Researcher: The target is a bacterial CULT domain-containing protein. What is the site like?

Modeller: It is a surface of strands and loops, rich in aromatic side chains, with polar groups among them. All structures and binding changes here are computed, not measured.

Researcher: The target sequence is: MDIIFEDCGFRFFPFRAFQVSDEKKLTSLKKKAAKKEEDEPEKEKAIRCGQCGSRITTAGDRMDMNGQHRHVFNNPAGYIFEIGCFGRAEGCASRGTPTMEFTWFAGFAWRFAMCGKCNAHLGWHYISSGGSSFYGLILDHLIEEE

The starting design, an 84-residue minibinder, is: MKRDFVSNVSDLIFLQMKRYYGDSGLKFLLSLDEEEMREIIREKVKEFRRRYGGSGSSPEKDEEYIELIADELIKIIKEDIKNQ

Folding the sequences together gives this model.
Amino acid sequence: MDIIFEDCGFRFFPFRAFQVSDEKKLTSLKKKAAKKEEDEPEKEKAIRCGQCGSRITTAGDRMDMNGQHRHVFNNPAGYIFEIGCFGRAEGCASRGTPTMEFTWFAGFAWRFAMCGKCNAHLGWHYISSGGSSFYGLILDHLIEEE
Amino acid sequence: MKRDFVSNVSDLIFLQMKRYYGDSGLKFLLSLDEEEMREIIREKVKEFRRRYGGSGSSPEKDEEYIELIADELIKIIKEDIKNQ
Repeated sequence: MDIIFEDCGFRFFPFRAFQVSDEKKLTSLKKKAAKKEEDEPEKEKAIRCGQCGSRITTAGDRMDMNGQHRHVFNNPAGYIFEIGCFGRAEGCASRGTPTMEFTWFAGFAWRFAMCGKCNAHLGWHYISSGGSSFYGLILDHLIEEE
Repeated sequence: MKRDFVSNVSDLIFLQMKRYYGDSGLKFLLSLDEEEMREIIREKVKEFRRRYGGSGSSPEKDEEYIELIADELIKIIKEDIKNQ
């Protein structure tokens, strides 16, 4: 294990005298690898279109905007949307030219995001002038795997 | 900007109308007298805007936007039928 491979990212500290190896025991390394895998099953859970079941995004794609993942917005007609923010939504197809008109997220233009398979309206694709983007997806239109 | 908003909303409404009414329903709509057709379209625009309001909805400009969306939607429907 500790031959000289390249824990380069880690090595800047590991085997110098400043880092005693016992605490890095294999338990640490194993935990490092496991931690980096990163993959907790929860994060891979699919989030699907409520109309047709197509995979839209995953739990690991959740992100925060303005400090929170979930946002509740009203429109003037009285409809309440609770949306979740996602960094990627591969199952969505975005439609239209982004517009700043009446955006809920300052600095981000929007266009409609639809299910790529059945065309159900799932939310909005938000794009900033700097190129960052995210999806605000209507949670009531999605099915989250448990 | 206003044009993009109108286009985005008109496209969404068109897709929903096509799903609900099919090509036959849209052709029938275009066969009506112009005034009758426009009134039906205007009412559908109002209905879908309330249902799909979404990001960017603004009631204080409703009437102007309803007419703009209706004009665009009629154009989209005519083009869709023409290309069949």

Each variant is compared with its parent, the best design so far. Do Met17→Leu in binder helix 1 and Gly25→Pro in helix 2 make a better or a worse binder?

Modeller: A better one, by prediction, and it becomes the parent. The starting design has no reliable placement, and neither new residue keeps steady contact with the target, so contacts don't explain the gain. Proline may steady the start of its helix.

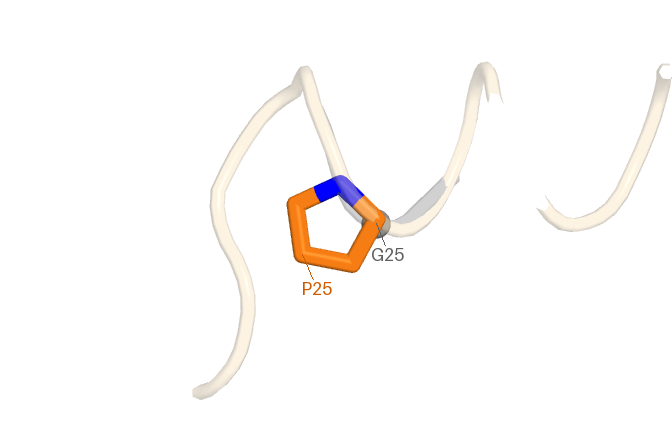
Gly25→Pro, with no target residue near enough to draw; close-ups show old side chains in gray, new ones in orange and target residues in blue. In every panel, a dashed line is a polar contact in that particular model; the description keeps to bonds found in a majority of the models.

Researcher: How does Phe28→Lys, in helix 2, stack up against the parent?

Modeller: Ahead in predicted binding, so it is kept. The phenylalanine has no lasting contact, whereas lysine lies against target Ile4. The binder also repositions, bringing its Tyr21, Pro25 and Leu26 onto target Phe5, so the benefit may come from the new placement.

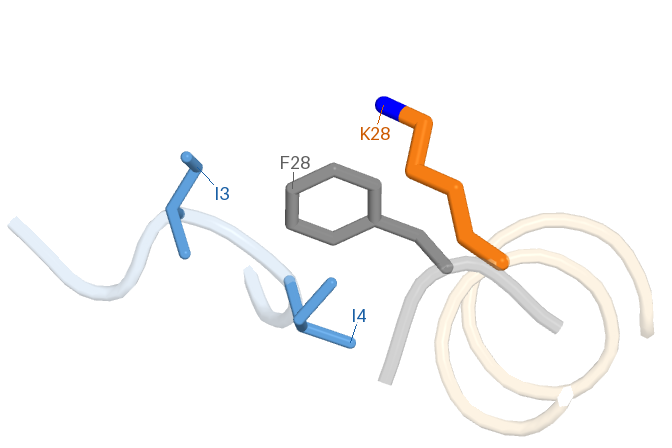
Phe28→Lys with target Ile3 and Ile4.

Researcher: Does binding improve with Asp33→Ser in a loop and Tyr52→Leu in helix 3?

Modeller: No, it is predicted to be on a par, and the parent stays. Position 33 is out of contact either way. Leucine keeps the tyrosine's contact with target His121 and trades target Phe12 for Phe13 and Phe112, while binder Ser55 leaves target Trp104. These exchanges may roughly cancel.

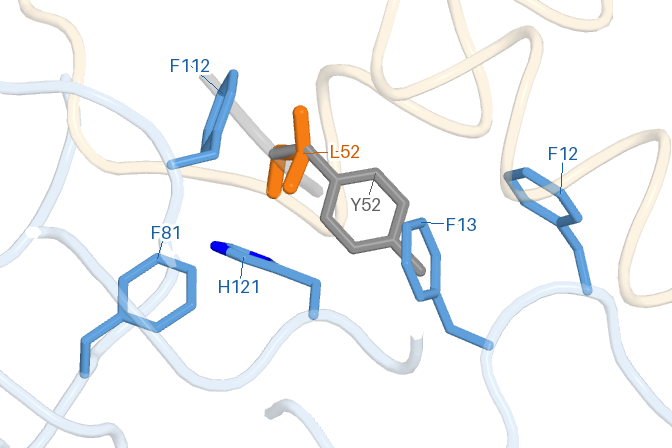
Tyr52→Leu with target Phe12, Phe13, Phe81, Phe112 and His121.

Researcher: Is the binder better or worse with Asn8→Ser and Tyr21→Lys, both in helix 1?

Modeller: Far worse in the model, with no dependable placement left, so both are dropped. The parent's Asn8 fits against target Gly96, Trp110 and Phe112 and hydrogen-bonds to the Thr97 backbone. Its Tyr21 rests on target Phe5 and bonds to the Glu6 backbone. Serine may be too short and lysine lacks the ring, but either could be responsible.

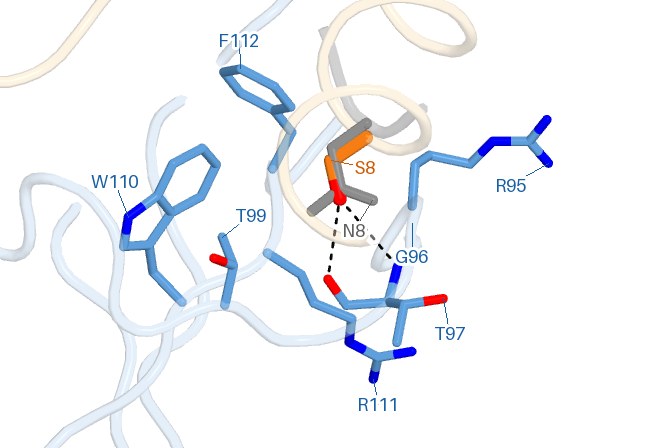
Asn8→Ser with target Arg95, Gly96, Thr97, Trp110 and Phe112.

Researcher: Where do Asp4→Leu, Val9→Met, Asp11→Trp and Leu15→Asp, all in helix 1, leave it?

Modeller: Behind the parent in predicted binding, so none is kept. Leu4 adds target Thr99 to its Thr97 contact, and Met9 stays on target Phe112. But target Arg95 loses both its salt bridge to binder Asp11 and its packing with Leu15. Trp11 finds no steady partner, and Asp15 hydrogen-bonds to target Asn119 instead. Abandoning Arg95 is a plausible cost.

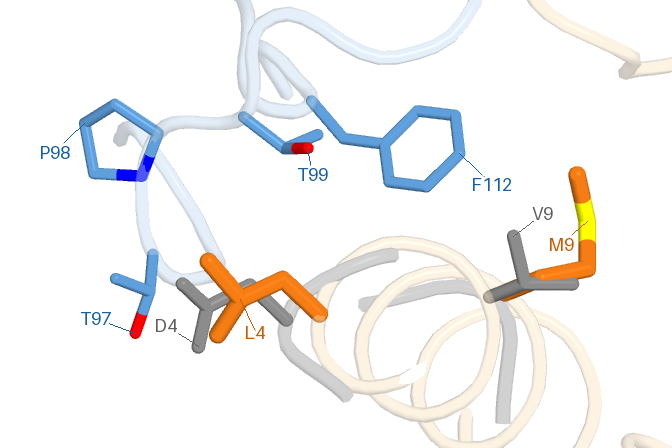
Asp4→Leu and Val9→Met with target Thr97, Pro98, Thr99 and Phe112.

Researcher: Is binding improved by Phe5→Tyr in helix 1 and Gly54→Pro in the loop after helix 3?

Modeller: Yes, predicted binding improves greatly, and this is the new parent. Tyrosine keeps the phenylalanine's contacts with target Glu101, Phe102 and Trp110. Glycine only grazes the aromatic pocket of target Phe102, Trp104, Trp110 and Trp124, whereas proline nestles into it. Binder Ser55 also leaves Trp104 to hydrogen-bond with target Asn75. Proline's ring suits aromatic faces and stiffens a loop, making it the likelier cause, though neither swap is tested alone.

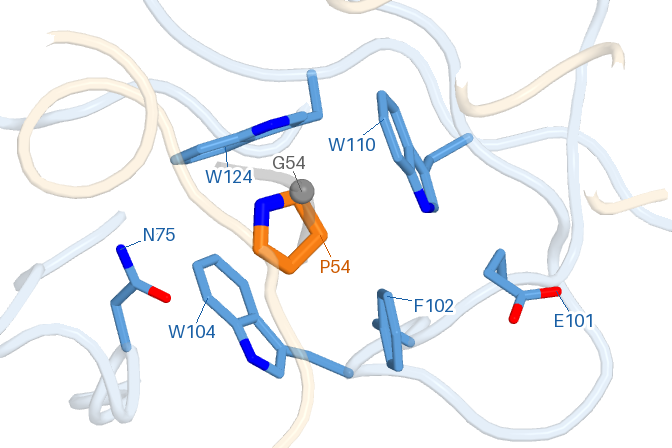
Gly54→Pro with target Phe102, Trp104, Trp110 and Trp124.

Researcher: Do Glu47→Phe in helix 3 and Ser55→Met in the following loop help or hurt?

Modeller: They help, by prediction, and both carry forward. Glu47 sits near the like-charged target Asp2; phenylalanine removes that pairing and meets target Cys8 and Phe13. Methionine gives up serine's hydrogen bond but lies along target Asn75 and Pro76. The backbones of binder Tyr52 and Gly53 now bond to target Trp124 and Asn75, respectively. Less repulsion and a better-seated loop could both contribute.

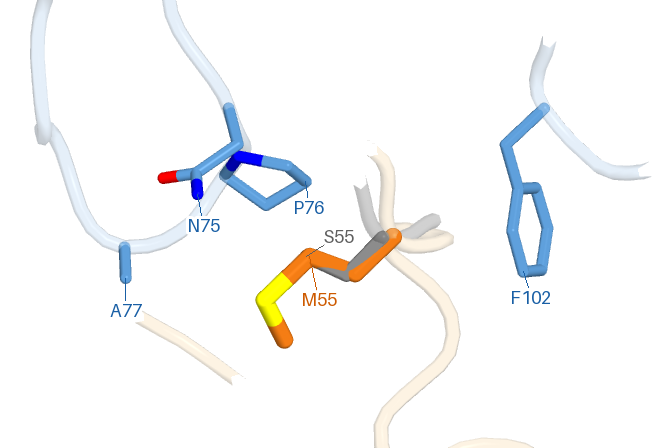
Ser55→Met with target Asn75, Pro76, Ala77 and Phe102.

Researcher: How does a variant compare that has Met1→Ser at the terminus, Tyr20→Arg in helix 1, and Arg50→Pro and Tyr52→Leu in helix 3?

Modeller: It is ahead in the model and becomes the parent. Ser1 keeps the backbone bond to target Thr99. Pro50 keeps the one to target Asn75, along with contacts to Ala77 and Tyr79. Position 20 loses target Phe12, and Leu52 retains target Phe112 and Trp124 but sheds Phe13 and His121. Although binder Tyr5 gains target Thr99, the contacts don't readily explain the improvement.

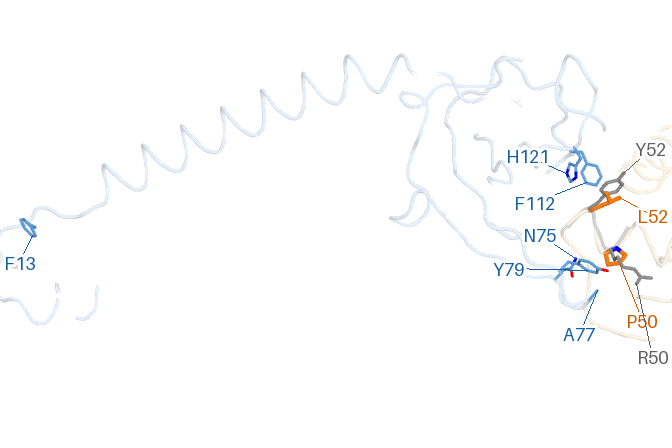
Tyr52→Leu and Arg50→Pro with target Asn75, Ala77, Tyr79, Phe112 and His121.

Researcher: Does binding improve with Ile40→Val and Phe48→Tyr in helix 3?

Modeller: No, the prediction is on a par, so the parent stands. Neither old residue holds a contact; valine meets target Phe5 and tyrosine meets target Phe13. Touching this stretch near the target's N-terminus appears to add little here.

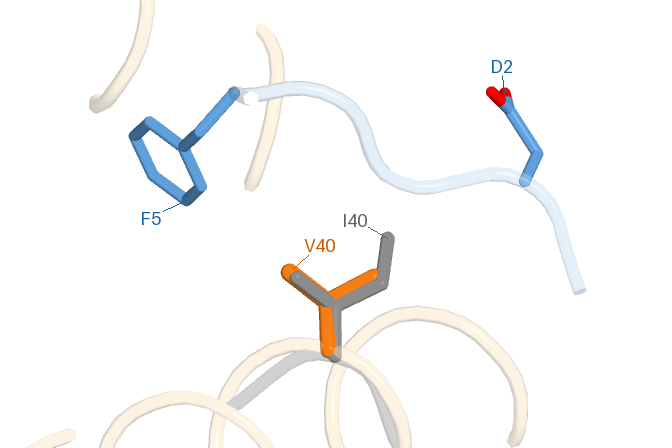
Ile40→Val with target Asp2 and Phe5.

Researcher: Better or worse with Leu12→Val in helix 1 and Gly56→Pro in the loop?

Modeller: Neither; predicted binding stays comparable, and the parent remains. The smaller valine keeps target Phe112 and Met114 but misses His121, which binder Leu52 picks up. Proline settles on target Phe102, which glycine only brushes. Binder Asp11 loses its salt bridge, and the gains and losses may offset each other.

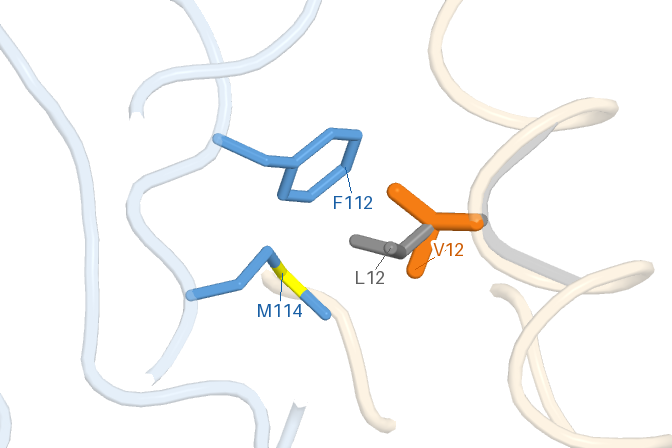
Leu12→Val with target Phe112 and Met114.

Researcher: How does Ile40→Val stack up when paired with the loop swap Ser57→Ala?

Modeller: Roughly level in the model, so neither is adopted. Valine again reaches target Phe5, and alanine sits against target Pro76 as serine does, suggesting that the hydroxyl is dispensable.

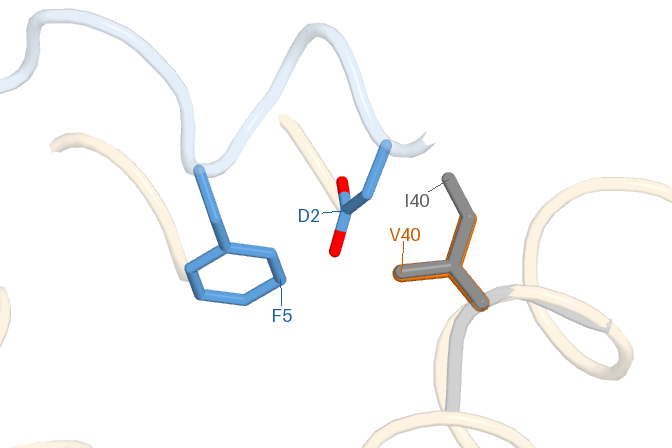
Ile40→Val with target Asp2 and Phe5.

Researcher: Is there an improvement from Lys44→Arg, in helix 3, with Gly56→Pro?

Modeller: No, computed binding is on a par, and the parent is unchanged. Arginine reaches target Phe5 where lysine has no firm contact, and proline again meets target Phe102. Binder Met55 gains target Ala77 while Tyr5 loses target Thr99, apparently an even trade.

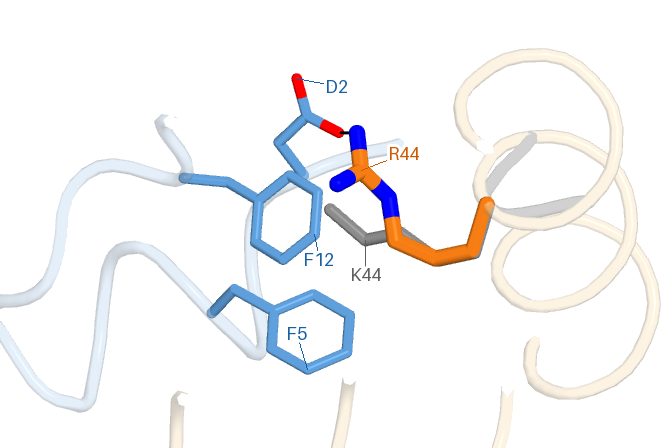
Lys44→Arg with target Asp2, Phe5 and Phe12.

Researcher: Do Asn8→Phe and Leu15→Lys in helix 1, with Pro54→Ile and Gly56→Arg in the loop, make a better or a worse binder?

Modeller: A much worse one, by prediction, with no trustworthy placement, so the parent stays. Phenylalanine cannot make Asn8's side-chain hydrogen bond to target Thr97. Lysine puts positive charge where Leu15 lies against target Arg95. Isoleucine replaces the ring in the aromatic pocket, and arginine adds bulk near target Pro76 and Phe102. Any of these could do the damage.

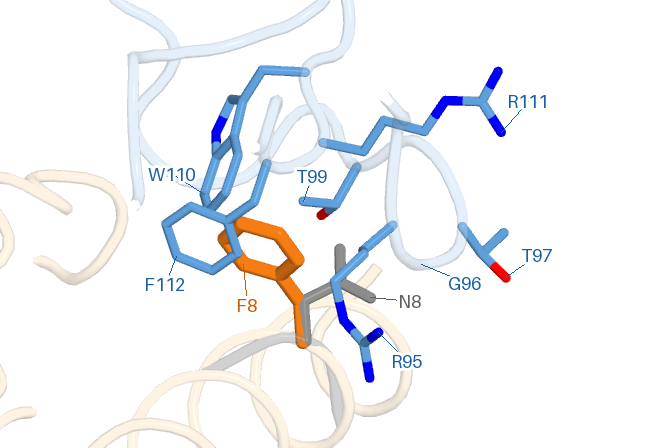
Asn8→Phe with target Arg95, Gly96, Thr97, Trp110 and Phe112.

Researcher: Where does Leu12→Met with Gly56→Pro stand against the parent?

Modeller: About level in predicted binding, and it is not kept. Methionine covers target Phe112, Met114 and His121 just as leucine does, so it seems a fair nonpolar substitute. Proline meets target Phe102, while binder Asp11 again loses its salt bridge.

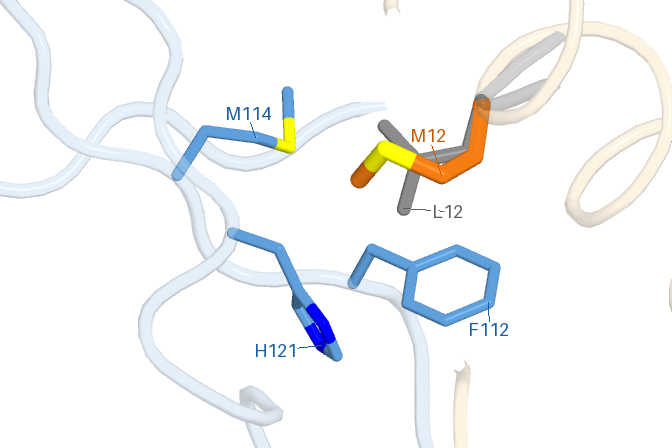
Leu12→Met with target Phe112, Met114 and His121.

Researcher: Does binding improve with Leu12→Gln and Arg19→His in helix 1?

Modeller: No, it is modelled as on a par, and the parent holds. Glutamine keeps target Phe112 and Met114 but not His121, so this spot seems to tolerate even a polar side chain. Position 19 stays marginal: arginine skims target Gln51, Asn119 and Ala120, and histidine skims target Pro14.

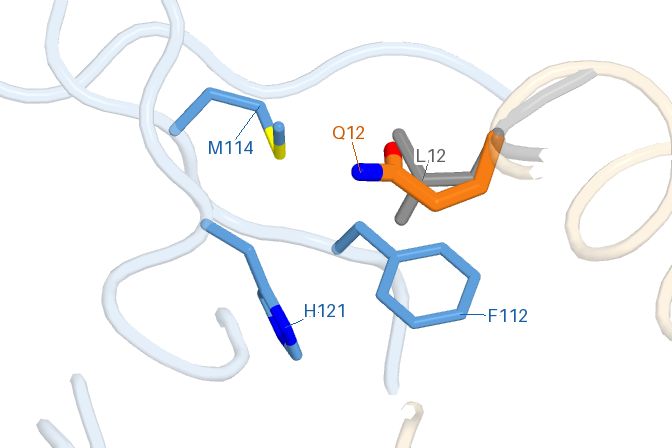
Leu12→Gln with target Phe112, Met114 and His121.

Researcher: Is Gln16→Leu, in helix 1, better or worse?

Modeller: Neither, by prediction, so the parent remains. Glutamine has no stable contact, and leucine only grazes target Phe12, probably too lightly to matter. The salt bridge from binder Asp11 to target Arg95 disappears again without evident cost, which suggests it is not essential.

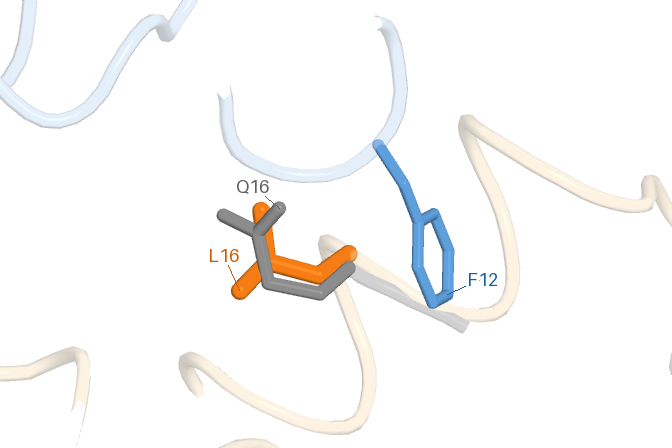
Gln16→Leu with target Phe12.

Researcher: How does Gly56→Pro stack up on its own?

Modeller: Roughly level in the model, and it is left out. Proline firms up the contact with target Phe102 and binder Met55 gains target Ala77, but binder Tyr5 loses target Thr99. Unlike Pro54, it meets just the edge of the aromatic pocket, which may be why it adds so little.

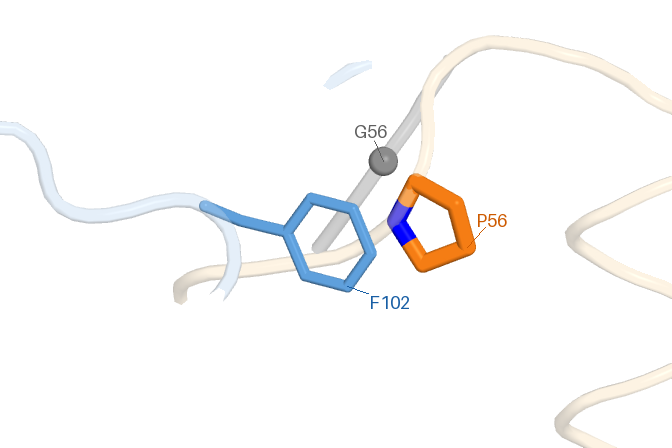
Gly56→Pro with target Phe102.

Researcher: Is binding improved by Asp4→Glu and Asn8→Ile in helix 1, Pro54→Ala in the loop and Tyr65→Ser in helix 4?

Modeller: No, predicted binding declines sharply, and all are discarded. The binder shifts. Glu4 gains hydrogen bonds to target Thr97, but Ile8 loses asparagine's bond there and lies against target Arg95, Phe112 and Met114. Ala54 leaves the aromatic pocket and merely brushes target Asn75 and Pro76. Ser65 loses tyrosine's hydrogen bond to target Glu101 and its contact with Phe102. Several anchors go together, so none can be singled out.

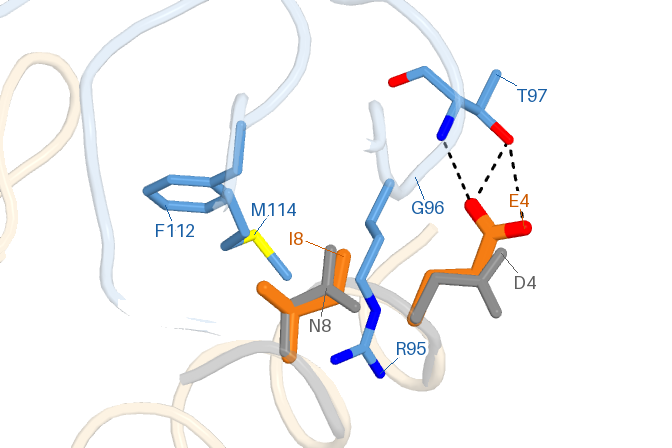
Asn8→Ile and Asp4→Glu with target Arg95, Gly96, Thr97, Phe112 and Met114.

Researcher: Which design is best overall?

Modeller: The parent formed by Met1→Ser, Tyr20→Arg, Arg50→Pro and Tyr52→Leu on top of the swaps kept earlier. It is predicted to bind far better than the start, with a confidently modelled interface.

Its sequence is: SKRDYVSNVSDLIFLQLKRRYGDSPLKKLLSLDEEEMREIIREKVKFFRPRLGPMGSSPEKDEEYIELIADELIKIIKEDIKNQ

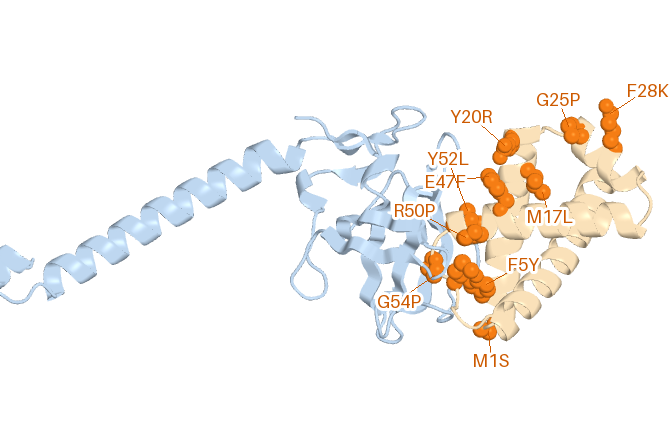
The final complex, with the target pale blue, the binder pale orange and side chains that differ from the start as orange spheres.

Researcher: What does this target want from a binder?

Modeller: The predictions favor two main gripping regions. One is the end of helix 3 and its loop: a compact ring, Pro54, among the target's Phe102, Trp104, Trp110 and Trp124, flanked by nonpolar Pro50, Leu52 and Met55. Backbone hydrogen bonds to target Asn75 and Trp124 support it, and binder Arg51 bonds to target Tyr79.

The other is helix 1: an aromatic residue at position 5 against target Phe102 and Trp110, asparagine at 8 bonding to the target's Thr97 backbone, and nonpolar residues at 9 and 15 against target Phe112 and Arg95. Binder Tyr65 adds a hydrogen bond to target Glu101, and position 12 accepts varied side chains.

The predictions argue against replacing binder Asn8 or Pro54, putting a charge at 15, or leaving an acid at 47, although all that evidence comes from combined swaps. Once both regions are seated, extra contacts around the rim bring little predicted gain.